# Mutating a nanobody against a DUF302 domain-containing protein

The starting design was a nanobody that sat across helices and an adjoining loop of its target, a DUF302 domain-containing protein from the PVC group, making most of its contacts through CDR3. All structures and binding effects described here were predicted by computation, and none is an experimental observation.

Target sequence: MPTQLTAEDARQSLNAHVAAKGAEVFDKYGPHIGWKELQQILKDDDCVRYPCEIVFDSTRLQPGELANPVPKGAQPGDGFTMFVHPLFMTQLAQVPAVVLYQLVLVNYGVFASADDAETYGAAALGLSKDEYYARLCSLADELASCGCA

Starting nanobody: QVQLQESGGGLVQAGGSLRLSCAASGRTFSTYAMGWFRQAPGKEREFVAAINRNGGSTYDADSVKGRFAISRDNAKNTVYLQMNSLKPEDTAVYYCAALRAFQGFTSEGGARYWGQGTQVTVSS

Predicted starting complex, target first:
Amino acid sequence: MPTQLTAEDARQSLNAHVAAKGAEVFDKYGPHIGWKELQQILKDDDCVRYPCEIVFDSTRLQPGELANPVPKGAQPGDGFTMFVHPLFMTQLAQVPAVVLYQLVLVNYGVFASADDAETYGAAALGLSKDEYYARLCSLADELASCGCA
Amino acid sequence: QVQLQESGGGLVQAGGSLRLSCAASGRTFSTYAMGWFRQAPGKEREFVAAINRNGGSTYDADSVKGRFAISRDNAKNTVYLQMNSLKPEDTAVYYCAALRAFQGFTSEGGARYWGQGTQVTVSS
């Protein structure tokens, strides 16, 4: 066996893994991932490990948060409710950017970082990480302008 | 590539005031929400206050609501924490943080960059 893997090696390996998984999403469903494609992604066992359904409701969101996956029960197999800010009910085309960020938490839980989420979502949408970050910031600005805490 | 430097800490008597500053250097300060966190000896670091990218919305921890006010000046790449009616329990190292604008502001996990901290000590 080679030298034992460190915690940093594991973090770097997960980031590379999610980059590859994001690229697979782009190859299969891109280049234009809208609401219909997102529904297919959520049912695709190669993309999402556990059942995950979207609910437009801000009561489980912190200020500034676009979406949050909440476990339905004690086991990941019980599934998740993906709470998405209600502002996006009238902007379904924007929901993939918001949800793809959060799928890393659904699939990998506490092992995943915010950087992993940015890596995955950017790859899935065929964007650079900087472009993806800017897109998410623009969506967050819309929350601030609507007065929705 | 944002570097954060806090200043303005020190020793103050209970009931007094201090104003903390956090100067940012590097690119694109305005792409971040900004926050203040604090850590008292033997305790976990806790959220104090946050402000969105353009300064239009602020969020305060219950323990400081009405006493502390966060603000920012994007032209000067600076975020401030005005601390009034200080209490001994406000004694802590105060950290400035650059926060991802689309994540919850109260989570340390949303912070991309941290300052080195500045000590605030409130004597009775």

Numbering is sequential along each chain, rather than by an antibody scheme. In CDR3, Phe102 lay among target residues Leu66, Tyr101, Tyr133, Leu136 and Cys137. Beside it, Arg100 formed a salt bridge with target Glu118, and Gln103 hydrogen-bonded to target Tyr101. The binder's Phe105 and Thr106, with Tyr59 from CDR2, met the target loop at Gln62 to Gly64. Elsewhere, Arg53 in CDR2 paired with target Asp141, and the backbone of Thr31 in CDR1 hydrogen-bonded to target Tyr133.

## Round 1: Arg100Lys

With Arg100Lys in CDR3, the nanobody was predicted to bind far worse. Arginine had rested against target Ala114 and Tyr133 while pairing with Glu118, whereas the variant could not be placed reliably. Since lysine kept the charge, the reach or flat shape of the guanidinium group probably mattered.

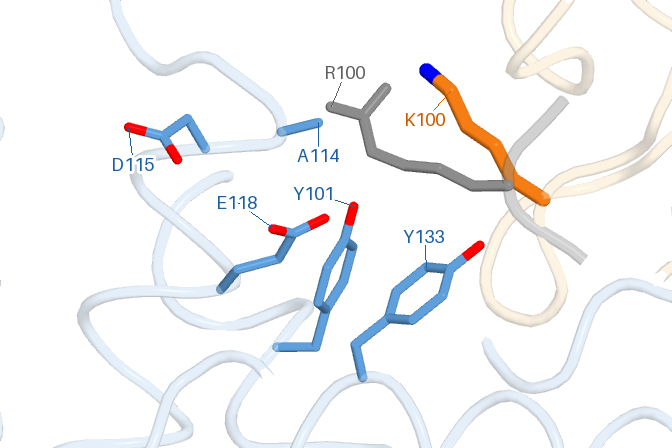
Arg100Lys near target Ala114, Glu118 and Tyr133, with the old side chain in gray, the new one in orange and target residues in blue. Here and below, any dashes link polar atoms that lie close in one sampled model; some don't hold up in repeat predictions, and the text doesn't count them.

## Round 2: Phe105Gln

Phe105Gln in CDR3 sharply reduced predicted binding. The ring had covered target Pro63 and Gly64, and no trustworthy pose emerged with glutamine. A polar amide may be a poor partner for that stretch of proline ring and backbone.

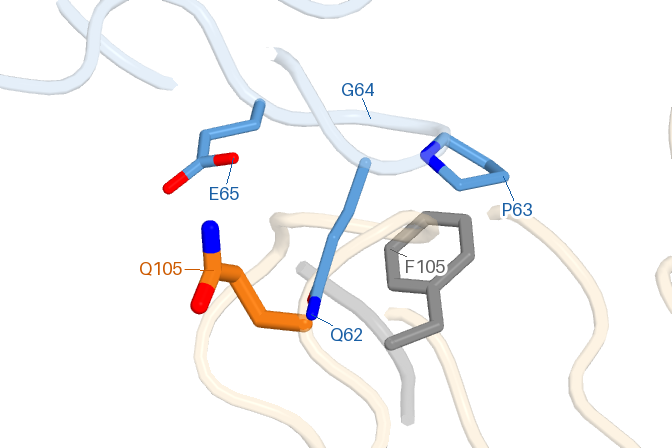
Phe105Gln, laid onto the earlier design's pose, beside target Pro63 and Gly64.

## Round 3: Phe102Leu

The CDR3 variant Phe102Leu was predicted to bind much worse than the start. Phenylalanine had occupied the largely hydrophobic pocket around target Leu66, Tyr101 and Tyr133. The smaller leucine presumably filled it less well, although the variant's pose was too uncertain to show this.

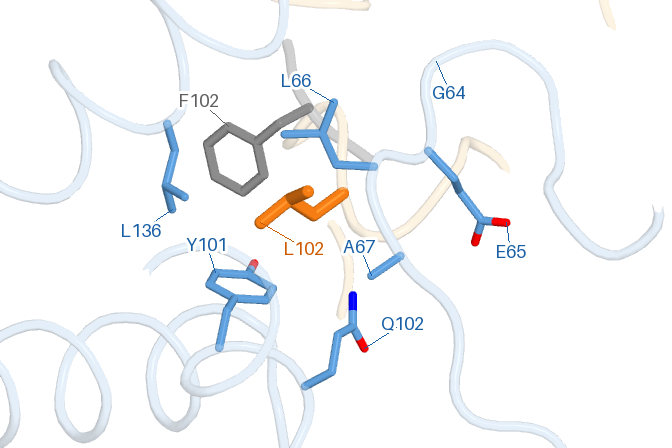
Phe102Leu with target Leu66, Tyr101 and Leu136.

## Round 4: Gly104Asn + Gly109Ser + Gly110Ser

Predicted binding improved with Gly104Asn + Gly109Ser + Gly110Ser, all in CDR3, and this became the running best. Where glycine had only grazed the target loop, Asn104 packed against its Gln62 and Glu65. Neither serine made a lasting target contact. Binder Ala101 gained a backbone hydrogen bond to target Tyr133 and binder Thr106 settled against target Pro63, while binder Arg100 lost its packing on that tyrosine. The asparagine contacts or a less flexible CDR3 could have helped, but this round could not separate the mutations.

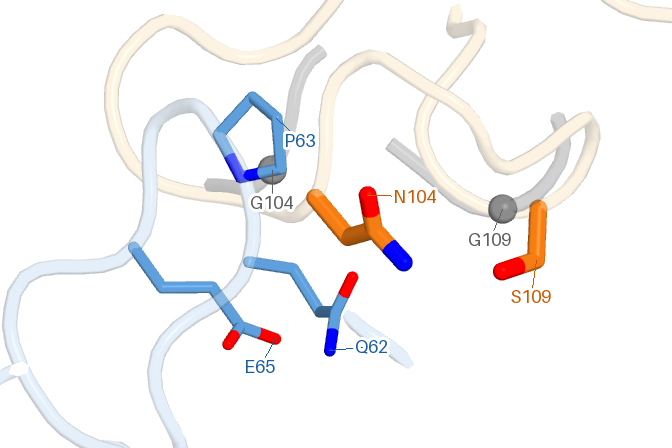
Gly104Asn and Gly109Ser, shown with target Gln62, Pro63 and Glu65.

## Round 5: Arg53Asp

Arg53Asp in CDR2 greatly reduced predicted binding. The arginine had leaned on target Cys137 and formed a salt bridge with Asp141, and its replacement left no dependable pose. Aspartate would have both broken that pair and faced a like charge, a likely reason for the loss.

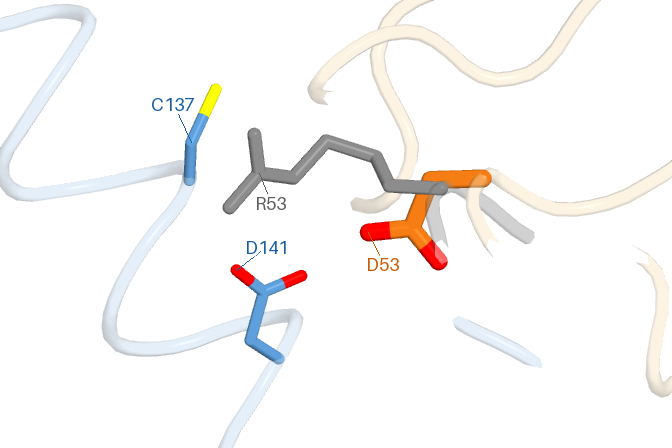
Arg53Asp beside target Cys137 and Asp141.

## Round 6: Gln103Glu

The design carrying Gln103Glu in CDR3 was predicted to bind better, and the mutation was kept. Like glutamine, glutamate packed against target Tyr101 and hydrogen-bonded to it, while binder Arg100 regained its contact with target Tyr133. A carboxylate may accept a stronger hydrogen bond from the tyrosine hydroxyl than an amide of nearly the same shape.

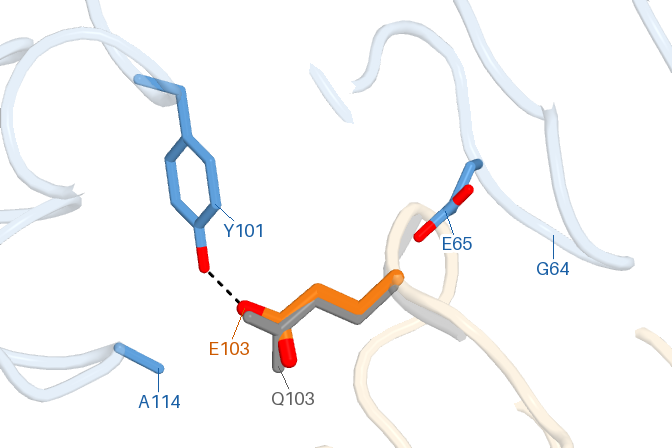
Gln103Glu with target Gly64, Glu65, Tyr101 and Ala114.

## Round 7: Thr31Arg

Thr31Arg in CDR1 improved predicted binding and joined the running best. The backbone hydrogen bond to target Tyr133 survived, and the longer side chain now lay against that residue as well. Its charge may also have suited nearby target Asp130, though a salt bridge between them appeared only in later models.

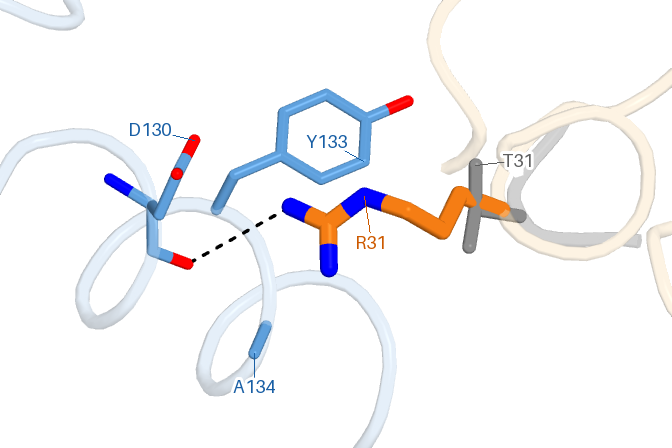
Thr31Arg alongside target Asp130, Tyr133 and Ala134.

## Round 8: Ala101Tyr

Predicted binding was strongly reduced by Ala101Tyr in the binder's CDR3. The new ring reached target Cys137, Ala140 and Asp141, but alanine's backbone hydrogen bond to target Tyr133 was gone. Fitting so much bulk against the helix may have strained the binder loop, outweighing the added packing.

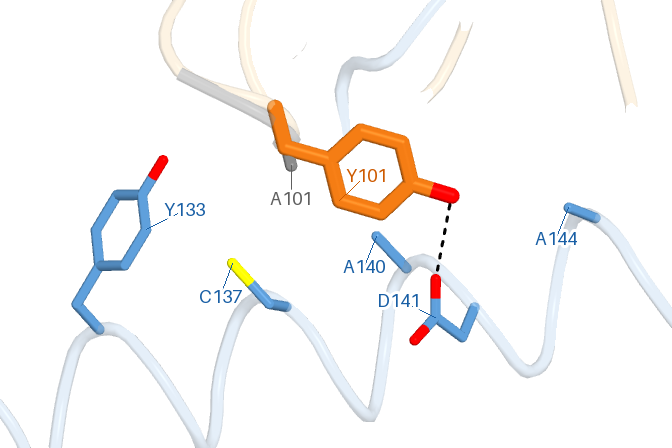
Ala101Tyr with target Tyr133, Cys137, Ala140 and Asp141.

## Round 9: Arg100Pro + Phe102Gly + Phe105Leu

The CDR3 combination Arg100Pro + Phe102Gly + Phe105Leu was predicted to bind worse. Proline gave up the salt bridge to target Glu118, and glycine vacated the pocket, instead forming a backbone hydrogen bond with target Leu66. Leucine kept a backbone bond to target Pro63 but packed only against Gly64. Meanwhile, binder Ala101 came against target Tyr133 and Cys137, and binder Arg112 paired with target Asp115. These new contacts may have cushioned the loss, which could not be assigned to any one mutation.

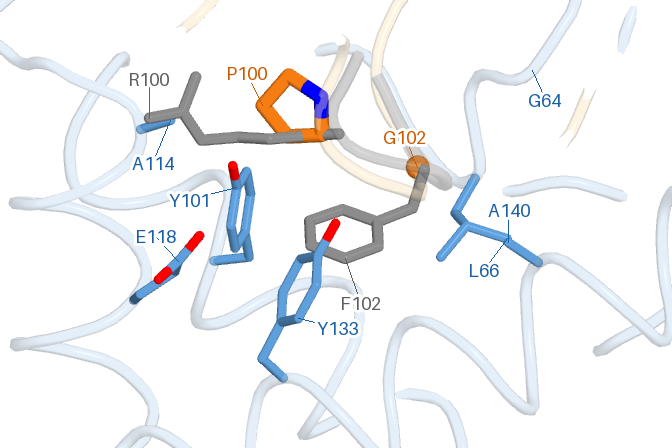
Phe102Gly and Arg100Pro among target Leu66, Tyr101, Glu118 and Tyr133.

## Round 10: Phe105Pro

Phe105Pro reduced predicted binding. Proline still touched target Pro63, but lost the backbone hydrogen bond to it and the packing on Gly64. Binder Glu103 and Thr106 also stopped packing against target Tyr101 and Pro63, respectively. Proline has no amide hydrogen to donate and restricts the backbone, either of which could explain the result.

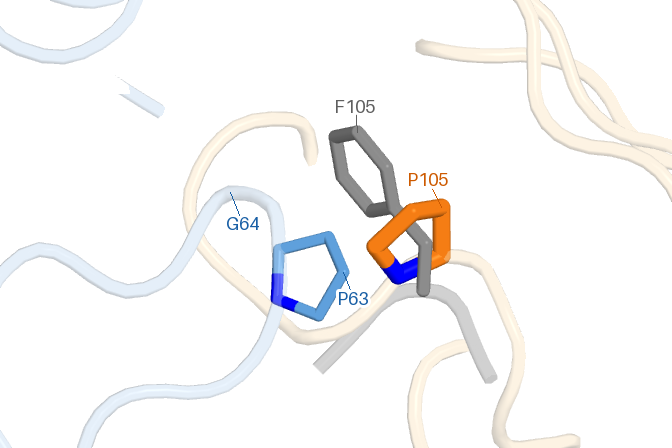
Phe105Pro next to target Pro63 and Gly64.

## Round 11: Phe105Leu

With Phe105Leu alone, the nanobody was predicted to bind better, giving a new running best. Leucine preserved both the backbone bond to target Pro63 and the packing on Pro63 and Gly64, so an aromatic ring appeared unnecessary here. Binder Ala101 lost its hydrogen bond to target Tyr133, and the contacts did not explain the gain.

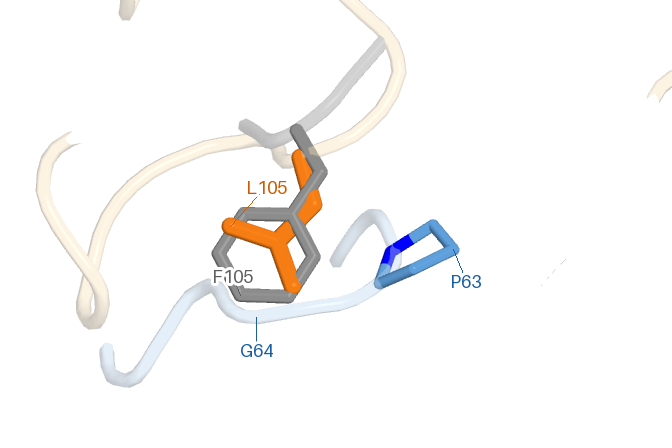
Phe105Leu next to target Pro63 and Gly64.

## Round 12: Asn52Ser + Glu103Val + Leu105Tyr

Predicted binding was reduced with Asn52Ser + Glu103Val + Leu105Tyr. Position 52 in CDR2 only brushed target Ala144 either way, and tyrosine reproduced leucine's contacts. Valine stayed against target Tyr101 but could not hydrogen-bond to it through its side chain. That loss may have outweighed new backbone bonds from binder Val103 to target Gly64 and from binder Ala101 to target Tyr133, though no mutation was isolated.

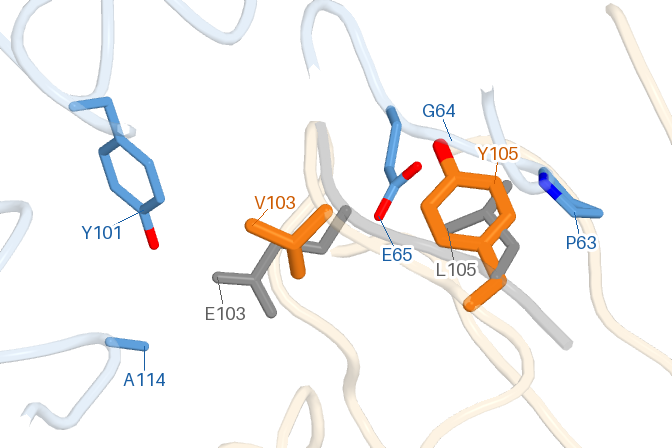
Glu103Val and Leu105Tyr with target Pro63, Gly64 and Tyr101.

## Round 13: Asn104Arg

The Asn104Arg variant was predicted to bind far worse. Arginine retained the packing on target Gln62 and Glu65, and even added a salt bridge to Glu65 and a hydrogen bond to Asn68. Neighbouring binder Leu105 slipped off target Pro63, suggesting a disturbed fit, but the contacts hardly accounted for so large a drop.

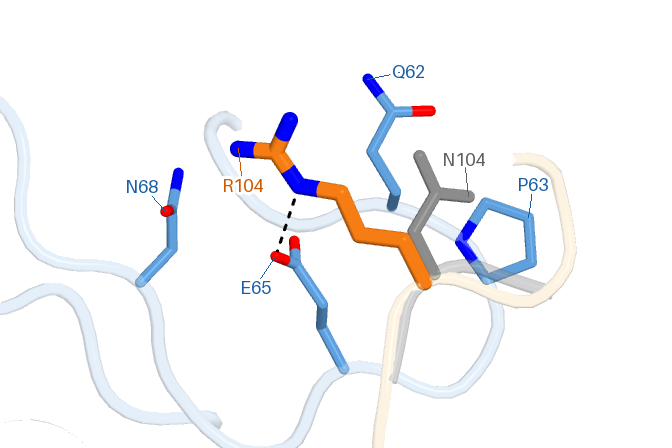
Asn104Arg with target Gln62, Glu65 and Asn68.

## Round 14: Arg31Thr + Glu103Val + Asn104Gly

Together, Arg31Thr + Glu103Val + Asn104Gly greatly reduced predicted binding. Threonine lost arginine's salt bridge to target Asp130 and its hold on Tyr133, valine lost the hydrogen bond to target Tyr101, and glycine scarcely reached the target loop. Binder Leu105 also lost its packing there, although binder Thr106 gained a hydrogen bond to target Gln62. The cost probably reflected several parts of the interface loosening at once.

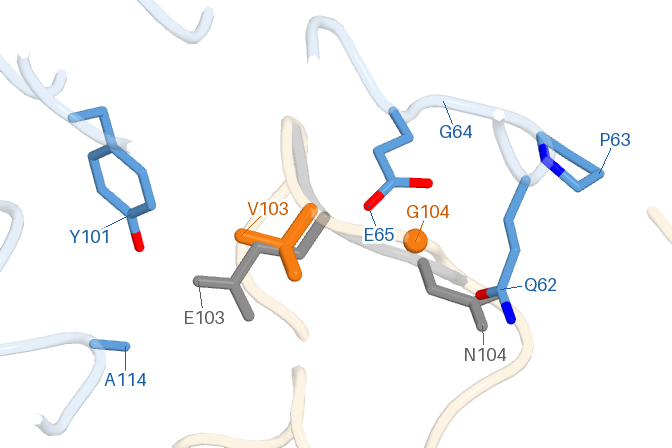
Glu103Val and Asn104Gly with target Gln62, Glu65 and Tyr101.

## Round 15: Asn104Gly

On its own, the reversion Asn104Gly was predicted to bind worse. Packing against target Gln62 and Glu65 dwindled to a light touch, with no changes elsewhere. This isolated a contribution from the asparagine and suggested that it had supplied at least part of the gain in round 4.

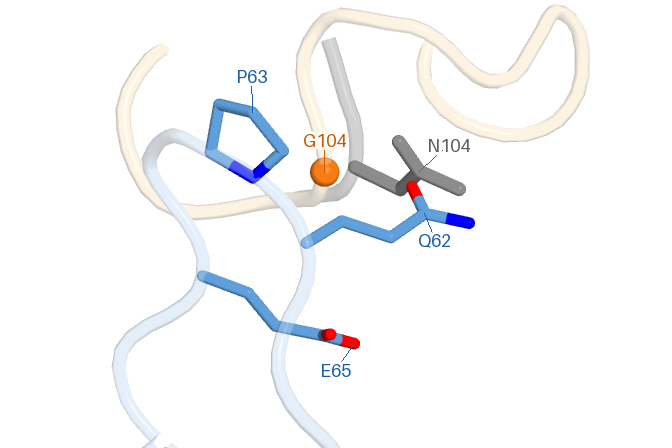
Asn104Gly beside target Gln62, Pro63 and Glu65.

## Round 16: Phe102Leu

Phe102Leu, now made in the current running best, again reduced predicted binding severely. Leucine remained against target Leu66, Tyr101, Tyr133 and Leu136 but fell short of Cys137, and binder Asn104 lost its packing on target Glu65. Hydrophobic character alone seemed insufficient to replace the broad, flat ring.

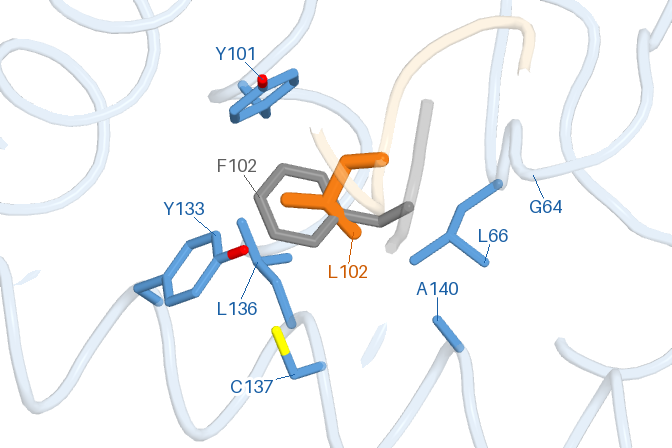
Phe102Leu among target Leu66, Tyr101, Tyr133, Leu136 and Cys137.

## Round 17: Ser57Arg + Tyr59Phe + Asn104Thr

The nanobody with Ser57Arg + Tyr59Phe + Asn104Thr was predicted to bind much worse. In CDR2, position 57 stayed at the fringe near target Ala144, while position 59 largely withdrew from target Pro63. Threonine packed on target Gln62 but no longer on Glu65. Binder Leu105 lost both its backbone bond and its packing at the target loop, although binder Ala101 recovered its bond to target Tyr133. A looser grip on that loop was the likely cause, with each mutation's share unresolved.

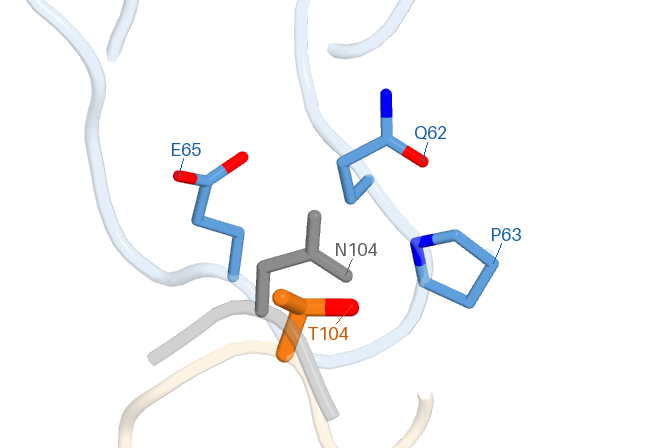
Asn104Thr beside target Gln62, Pro63 and Glu65.

## Round 18: Leu99Phe

Leu99Phe, near the start of CDR3, reduced predicted binding. Leucine had only skimmed target Tyr133, and phenylalanine made no persistent target contact, while binder Arg100 gained packing against target Glu118. The interface contacts offered no explanation for the decline.

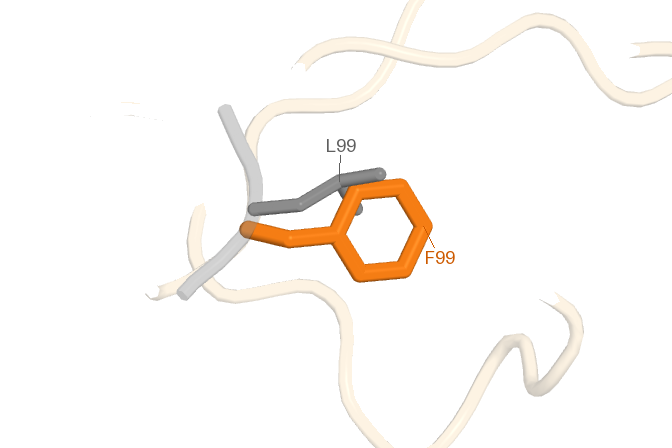
Leu99Phe, with no target residue close enough to be drawn.

## The final design

The overall best was the design from round 11, carrying Thr31Arg + Gln103Glu + Gly104Asn + Phe105Leu + Gly109Ser + Gly110Ser. It was predicted to bind far better than the start, and its interface was modelled with confidence.

Final nanobody: QVQLQESGGGLVQAGGSLRLSCAASGRTFSRYAMGWFRQAPGKEREFVAAINRNGGSTYDADSVKGRFAISRDNAKNTVYLQMNSLKPEDTAVYYCAALRAFENLTSESSARYWGQGTQVTVSS

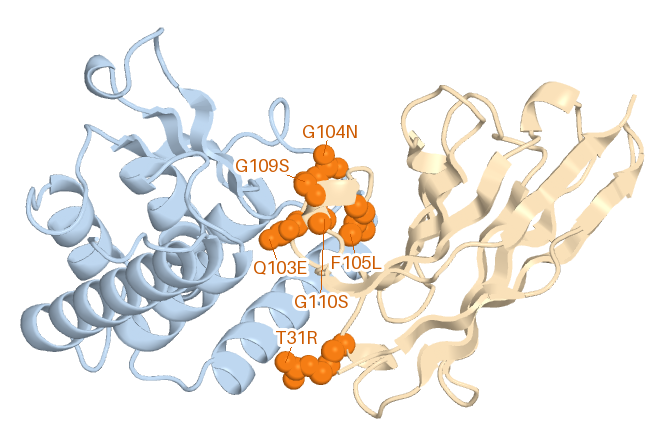
The whole final complex, with the target in pale blue, the binder in pale orange and side chains that differ from the start as orange spheres.

## What this target wants from a binder

The predictions favored phenylalanine at binder position 102, seated among target Leu66, Tyr101, Tyr133, Leu136 and Cys137. Around it, they favored arginines at binder positions 31, 53 and 100, facing target Asp130, Asp141 and Glu118, respectively, and glutamate at binder position 103 to hydrogen-bond with target Tyr101. Along the target loop, the preferred binder residues were Asn104, against target Gln62 and Glu65, and a hydrophobic residue at 105 whose backbone could bond to target Pro63, leucine being the best tried.

In the binder, the predictions disfavored leucine at 102, lysine at 100, an acidic residue at 53, added aromatic bulk at 99 or 101, glycine or arginine at 104, and glutamine or proline at 105. Extra contacts alone did not ensure better predicted binding: the favored mutations left the pocket, the salt bridges and the packing on the target loop intact.